# Side-chain changes in a minibinder for a Planctomycetaceae N-acetyltransferase

The target is an N-acetyltransferase from Planctomycetaceae.

Target sequence: MTHSKLIFETDRLTVRQLLDDDFEAFHEMQSDDIVMRYTTGKGLDEVENRRQLKSCIECYSHSHNDFRVWAIVRKVDQQFIGTCAIVSGEQYPEIGYRFLRKYFGAGYGQEICNGLIHYGINDLKLSHLTAYADTRNIASVKILDKSPLMFVQEIPNDQGAIDYVYRWCR

Starting minibinder: MRRRLSKSDTREYIRRMKRRMIRFLRLMPPFSSDVEEVEELLEEALAVGEDDLEDFEELVERIRSTPFGALFGFFISFKAQ

Structure prediction before any mutation:
Amino acid sequence: MTHSKLIFETDRLTVRQLLDDDFEAFHEMQSDDIVMRYTTGKGLDEVENRRQLKSCIECYSHSHNDFRVWAIVRKVDQQFIGTCAIVSGEQYPEIGYRFLRKYFGAGYGQEICNGLIHYGINDLKLSHLTAYADTRNIASVKILDKSPLMFVQEIPNDQGAIDYVYRWCR
Amino acid sequence: MRRRLSKSDTREYIRRMKRRMIRFLRLMPPFSSDVEEVEELLEEALAVGEDDLEDFEELVERIRSTPFGALFGFFISFKAQ
Repeated sequence: MTHSKLIFETDRLTVRQLLDDDFEAFHEMQSDDIVMRYTTGKGLDEVENRRQLKSCIECYSHSHNDFRVWAIVRKVDQQFIGTCAIVSGEQYPEIGYRFLRKYFGAGYGQEICNGLIHYGINDLKLSHLTAYADTRNIASVKILDKSPLMFVQEIPNDQGAIDYVYRWCR
Repeated sequence: MRRRLSKSDTREYIRRMKRRMIRFLRLMPPFSSDVEEVEELLEEALAVGEDDLEDFEELVERIRSTPFGALFGFFISFKAQ
């Protein structure tokens, strides 16, 4: 923890740069079909998850890191519970988050969503933020409906379904 | 459930993903040991048709096979969940 760069904190959570030692939890998260249902459709294998973690960490060394992916750590027990990100999108920065299945239903999604938006606006001084949620992902839609982001449009996604698009402008 | 897209939904999906692909490839030269390969992939991305799902998916797979292809997979599918 003390050797990893702190990004921001919320009431219960610390957001820090990913570390190689996060691999076991990162792989547990991204190999889970339920966790990955609305993105890749199914869990990813160990080789791909190791490549993704390594690539995310590699991005930290670049002066214009357009691919900011971070670890979410629970303060009470220092457990890795998920990842969150602000990445360059097709037009505006995009936020996202992902949690291990065992940490669903505790309000962490709402907490991180609010924290990411606050960090993007106040620390990164961004003028726009975007988020996408598959319309079938009711939990994520509820989080975004309560957030400072406003619904903008619907777009088709790669699973033959629809994404809701939310955006904040300064 | 199997993906079901209309022709117009397929074009919209390809158009959106094409823009993301182009954006990604423009960010990659600092990360690539083969800048010429990145430039070639970028030219192909700019040229790929919006009605040709097979050609589009083939290009996606070529990008995923690069040293930074894992970032591309993450970049095009990352959402609030």

All structures and binding effects described here come from computation, and none has been measured.

## Trial 1: G69->Q

G69->Q ranks far worse than the starting design. The binder's G69, in helix 4, only grazes target R51, and with glutamine there the complex cannot be modelled reliably. Glycine may allow a close approach that a longer side chain obstructs, although the contacts do not establish this.

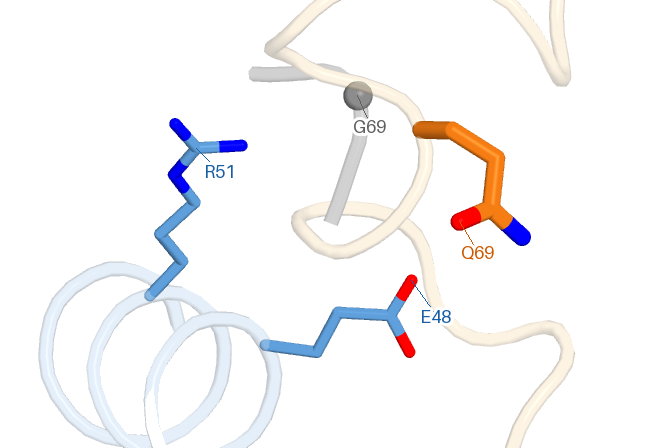
G69->Q, with the old residue in gray, the new one in orange and target E48 and R51 in blue. Here and below, any dashes link polar atoms that lie close in one sampled model; the text counts only contacts that most of the models share.

## Trial 2: R20->L + P67->Q + K79->Q + Q81->K

Together, these changes are predicted to be severely damaging, and they leave the binder without a dependable placement. In the starting design, R20 of helix 1 forms a salt bridge with target E94, and K79 of the C-terminal tail forms one with target D163. The binder's Q81 hydrogen-bonds to target V35, Y97 and R98, while its P67 merely brushes target R51.

Neutral replacements cannot keep those salt bridges, and K81 could bring a positive charge near target R98. Either effect might contribute, but neither is isolated.

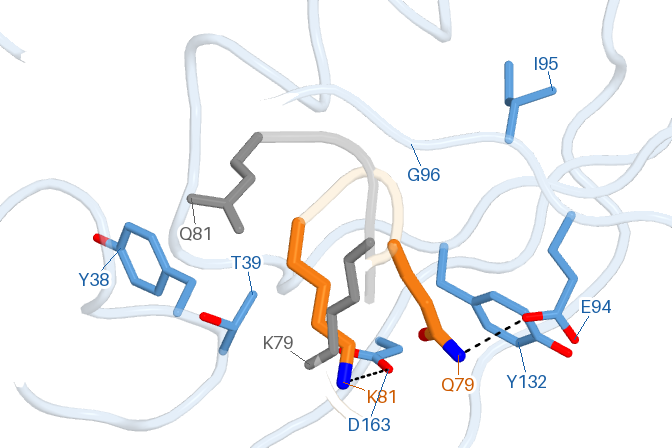
Q81->K and K79->Q, with target residues including Y38, T39, Y132 and D163.

## Trial 3: T66->L

T66->L is predicted to be tolerated, and the starting design remains the current lead. This binder loop residue hydrogen-bonds to target R51 through its backbone, so leucine can keep the bond. Elsewhere, the binder's Q81 loses its hydrogen bond to target R98 at no evident cost.

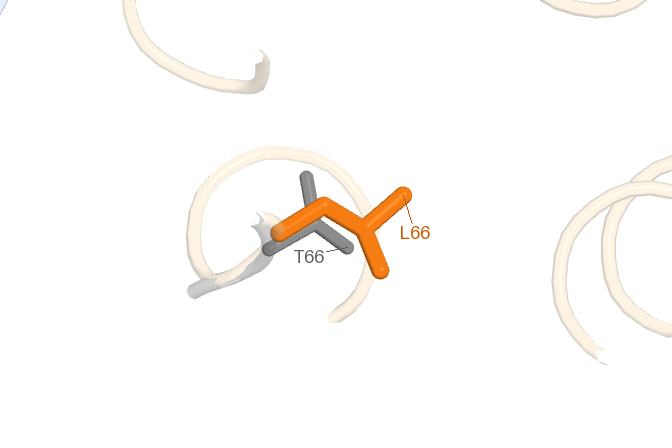
T66->L, with no target residue near enough to be drawn.

## Trial 4: G73->N

The modelled interaction gets stronger with G73->N, and this variant becomes the current lead. Glycine at this helix 4 position has no lasting contact with the target. Asparagine hydrogen-bonds to target E48, whose carboxylate is a natural acceptor for an amide donor.

The binder also gains packing from R16 to target Y132 and from F75 to target V87, while its T66 loses the bond to target R51. The benefit may reflect both the new hydrogen bond and these adjustments.

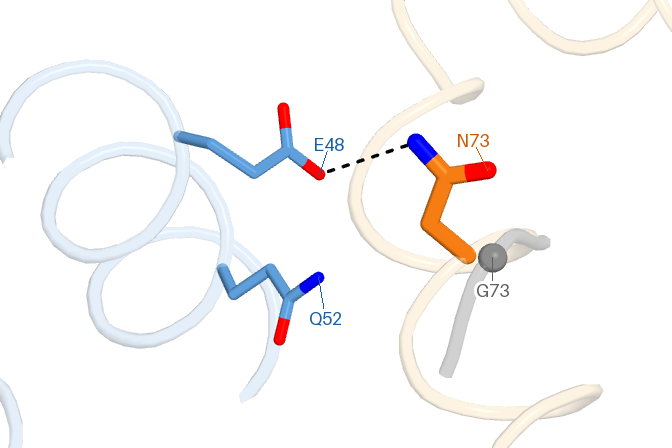
G73->N beside target E48 and Q52.

## Trial 5: V60->F

V60->F is predicted to destabilize the complex greatly. The binder's V60 sits in helix 3 with no persistent target contact, yet the variant yields no trustworthy binding arrangement. Interface contacts do not explain this, though the larger ring might disturb the binder's own fold.

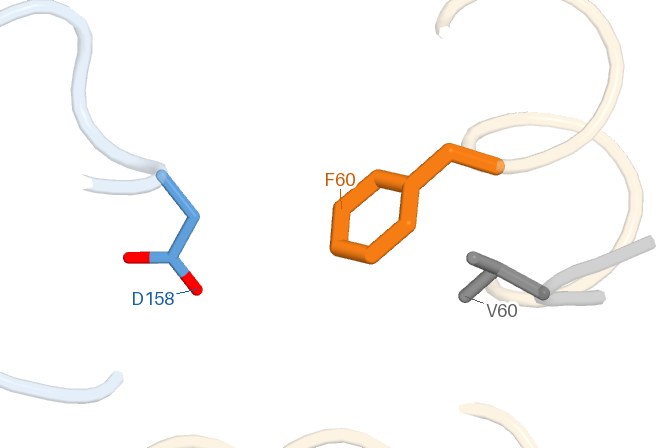
V60->F, shown with target D158.

## Trial 6: R20->Y + R23->V + A70->E + F74->W

This combination ranks about level with the current lead and is not kept. The binder shifts on the target, and both substitutions in helix 1 remove salt bridges to target E94. In exchange, Y20 hydrogen-bonds to that glutamate and lies against target V87, while V23 meets target D66.

In helix 4, W74 gives up target V69 but reaches F67 and hydrogen-bonds to target Q30 and Q52, which a phenylalanine side chain cannot do. E70 trades alanine's packing against target R51 and Q52 for a place near the like charges of target D45 and E48. Gains and penalties plausibly cancel.

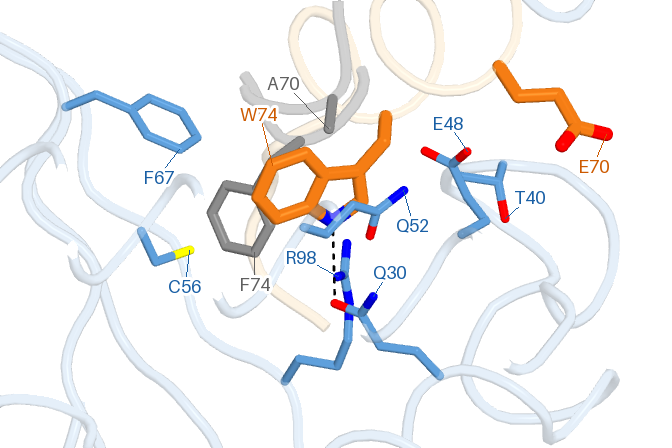
F74->W and A70->E, with target residues including Q30, E48, Q52, C56 and F67.

## Trial 7: R16->K + P30->E + F78->A + A80->K

A large loss of binding is predicted for this set, with no reliable model of the complex. In the current lead's tail, F78 rests against target A85 and G96, and A80 fits against target Y97 and L144 while its backbone bonds to Y132 and S140. Alanine at 78 would remove much nonpolar surface, and lysine at 80 may crowd a tight site.

The binder's R16, which pairs with target D163, and P30, at the edge of target H62, are also replaced, so the cause remains unassigned.

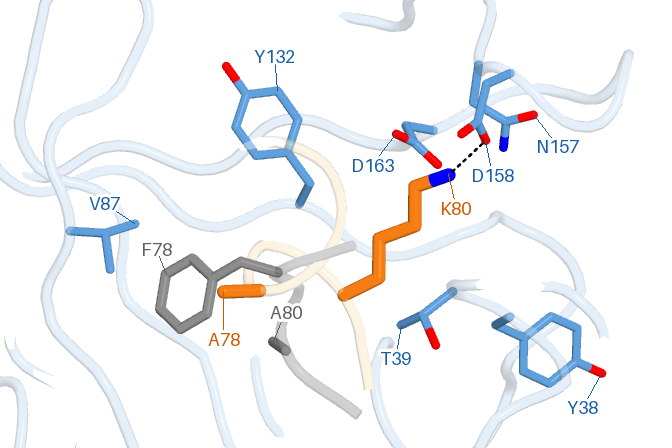
A80->K and F78->A, with target residues including Y38, V87, Y132 and D163.

## Trial 8: L5->F + F31->A + P67->E + Q81->R

The variant ranks far below the current lead, and its position on the target is uncertain. F31->A removes a helix 1 ring that nestles among target C59, H62 and F67, and Q81->R could set a positive charge against target R98. These seem likelier causes than the changes at binder L5, which contacts target G160, or P67, which skims target R51, but the trial cannot separate them.

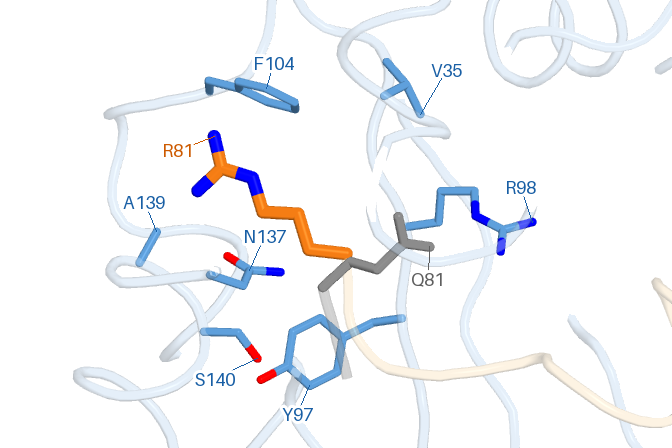
Q81->R, with target residues including V35, Y97, R98 and N137.

## Trial 9: Q81->N

On its own, Q81->N is predicted to weaken binding. The binder's last residue keeps its hydrogen bonds to the backbone of target V35 and Y97. The shorter amide, however, loses both packing and hydrogen bonding with target R98 and bonds to N137 instead.

Farther away, binder L5, F24 and F31 lose contact with target G160, F67 and C59, respectively. In this background, the new bond apparently fails to cover the losses.

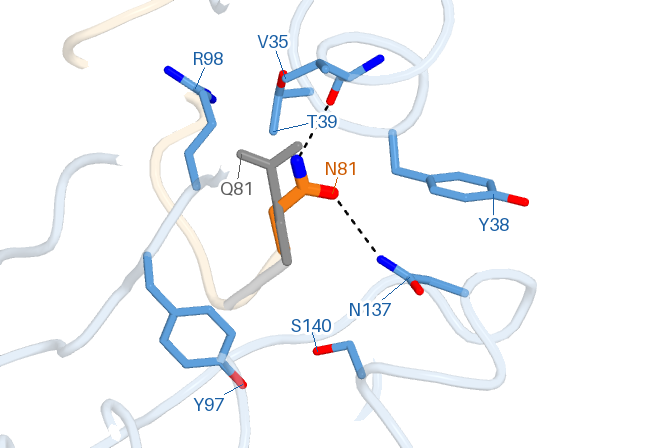
Q81->N, with target residues including V35, Y97, R98 and N137.

## Trial 10: F78->K

With F78->K, the modelled interaction gets weaker. Lysine in the binder's tail keeps the contacts with target A85 and G96 and even adds V87. These partners are nonpolar, so the likely penalty is taking a charged group out of water without giving it a compensating partner.

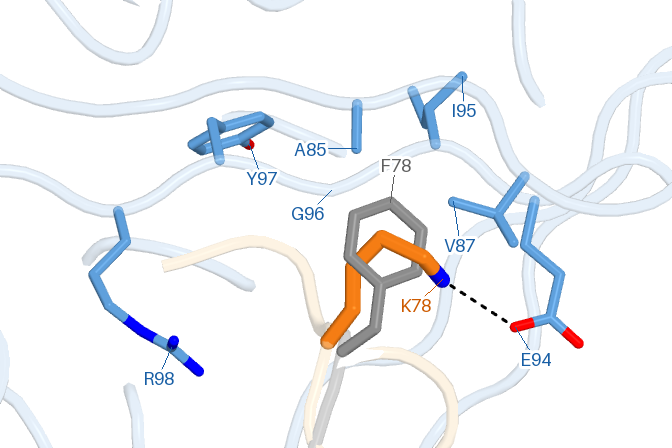
F78->K, with target residues including A85, V87 and G96.

## Trial 11: R20->K + L27->I + F31->W + N73->D

These substitutions are predicted to be damaging. Although each resembles the residue it replaces, none maintains a target contact. Helix 1 loses the salt bridge from R20 to target E94, along with the packing of L27 and F31 around target F67.

In helix 4, N73->D exchanges a hydrogen-bond donor for a carboxylate that would be expected to repel target E48. Some of the losses could be consequences of the others.

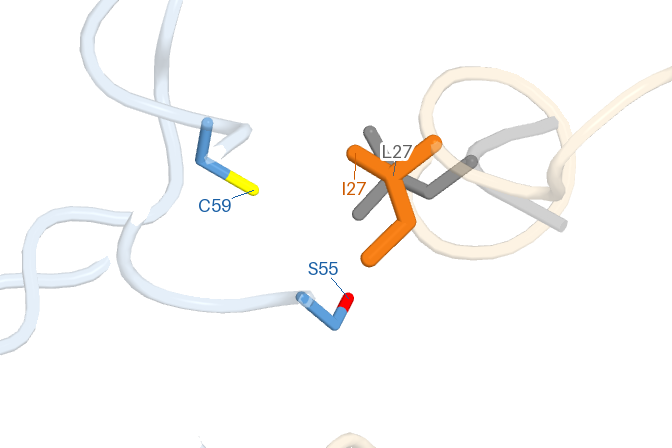
L27->I with target S55 and C59, the old binder superimposed on the new pose.

## Trial 12: F78->L

F78->L is predicted to stabilize the complex, and it joins G73->N in the current lead. The tail's new leucine leaves target A85, keeps G96 and gains V87, E94 and I95, all in target strands. Binder F31, L71 and F74 also pick up contacts with target N65, C56 and F67, respectively.

A compact, branched side chain may fit these strands better than a rigid ring, letting the rest of the binder settle in. Unlike lysine, it does so without burying a charge.

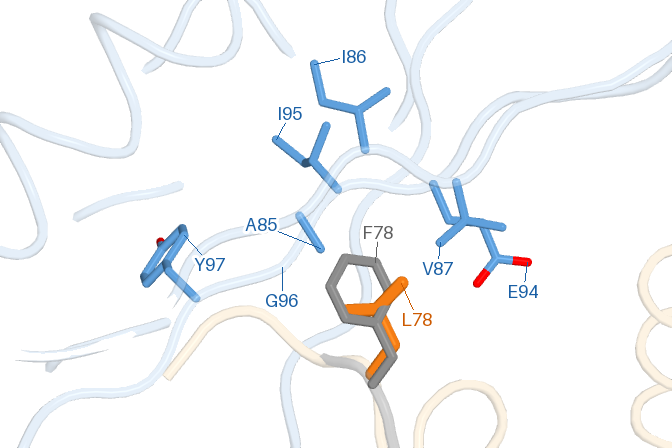
F78->L, with target residues including V87, E94, I95 and G96.

## Trial 13: D9->S

D9->S ranks worse than the current lead. The binder's D9, in helix 1, leans on target P156, whereas serine makes no stable contact. A new hydrogen bond from binder R23 to the backbone of target Q91 does not rescue the design. Aspartate's role here appears to involve reach, since it has no salt bridge with the target.

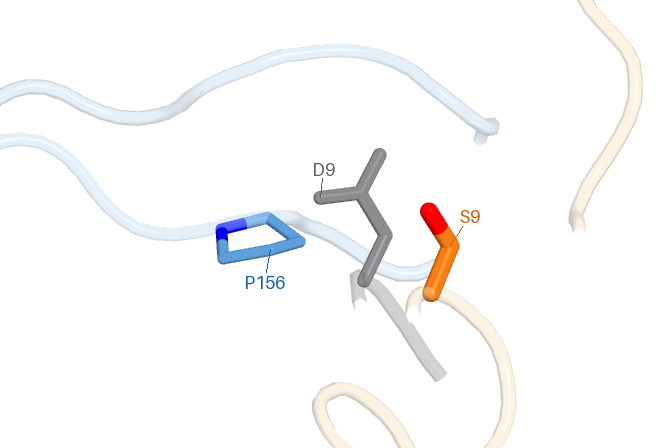
D9->S beside target P156.

## Trial 14: L5->Y + R16->Y + I76->V + Q81->N

This group is predicted to be advantageous, and all its changes enter the current lead. In helix 1, Y16 lays its ring against target loop residues N157 and D158, replacing arginine's contacts with target Y132, I155, P156 and D163. The binder's R19 now hydrogen-bonds to target Y132. Its Y5 loses touch with target G160, and its V76 only just reaches target D158.

N81 again exchanges target R98 for N137, while binder Y13 and K79 let go of target N157 and Y38, respectively. Because Q81->N alone ranks worse in an earlier background, the other changes may outweigh it or alter its effect. The rearrangement around Y16 is a plausible but unproven source of the gain.

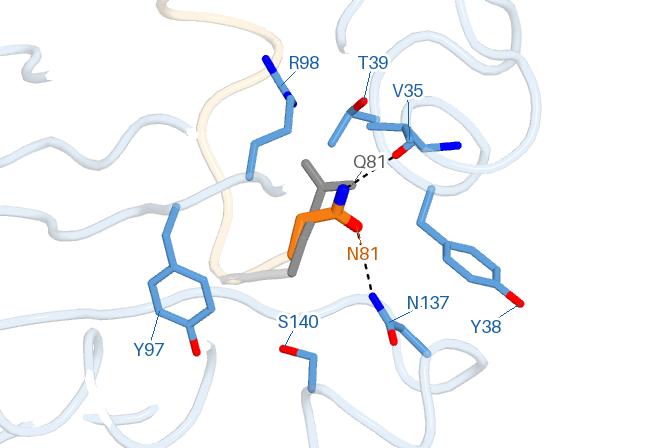
Q81->N, with target residues including V35, T39, Y97, R98 and N137.

## Trial 15: E12->Q + R23->E + F31->W + F75->V

Binding is predicted to weaken with this combination. Reversing the charge at binder position 23 removes a salt bridge to target E94 and hydrogen bonds to the backbone of V87, S88 and Q91, leaving only packing against target Y92. The smaller V75 in helix 4 also loses target E94.

The binder's W31 hydrogen-bonds to target H62 but gives up C59 and N65, while its Q12 keeps target P156. Binder Y5 engages the target loop around N157 as Y16 withdraws. The charge reversal is a reasonable suspect, though it is not tested alone.

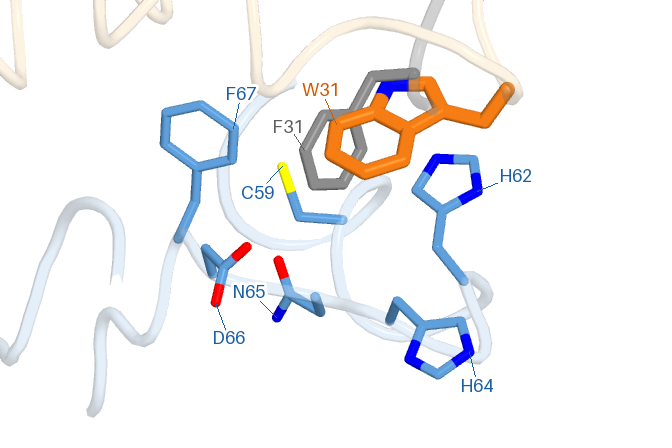
F31->W, with target residues including C59, H62, N65 and F67.

## Trial 16: A70->P

A70->P leaves the ranking essentially unchanged and is not carried forward. Proline sits against target R51 and Q52 just as alanine does. It often disrupts helices, but position 70 lies near the start of the binder's helix 4, where the missing backbone NH probably matters less.

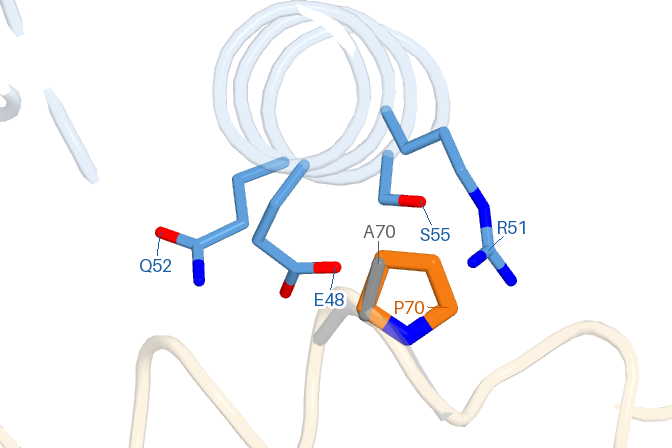
A70->P beside target E48, R51, Q52 and S55.

## The final design: L5->Y + R16->Y + G73->N + I76->V + F78->L + Q81->N

The design from trial 14 is the best overall. It ranks far better than the start, and its interface is predicted with confidence.

Final sequence: MRRRYSKSDTREYIRYMKRRMIRFLRLMPPFSSDVEEVEELLEEALAVGEDDLEDFEELVERIRSTPFGALFNFFVSLKAN

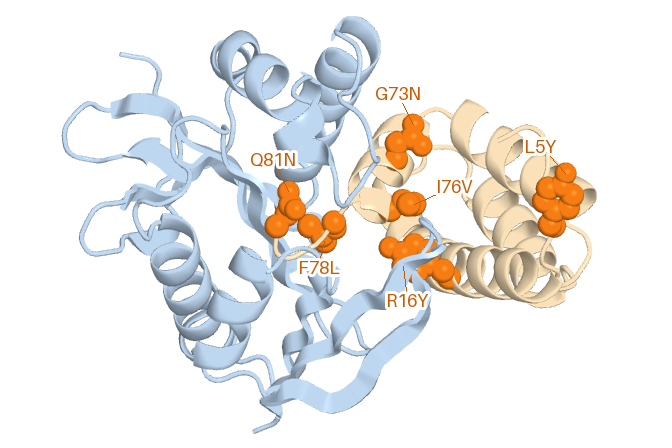
The final complex, with the target in pale blue, the binder in pale orange and side chains that differ from the start as orange spheres.

## What this target wants from a binder

The predictions favor a tail whose backbone hydrogen-bonds to the target strands at Y97 and Y132. At binder position 78, leucine is preferred to phenylalanine, and phenylalanine to lysine. K79 supplies a positive charge for target D163, and the small A80 fits against target Y97 and L144. Position 81 appears to suit a neutral amide: glutamine does better in the direct comparison, although the final design carries asparagine.

In helix 4, the models favor a hydrogen-bond donor at 73 for target E48, with nonpolar L71, F74 and F75 gathered around target F67. Helix 1 adds F24 and F31 to that patch, offers R20 and R23 to target E94, and sets Y13 and Y16 against target D158. Binder positions 66 and 70 show some latitude.

Single changes argue against enlarging binder G69 to glutamine or V60 to phenylalanine, shortening D9 to serine, or placing lysine at 78. With less certainty, because the evidence comes from combined changes, the predictions also disfavor positive charges at binder positions 80 and 81, negative charges at 23 and 73, and cutting 31 or 78 back to alanine.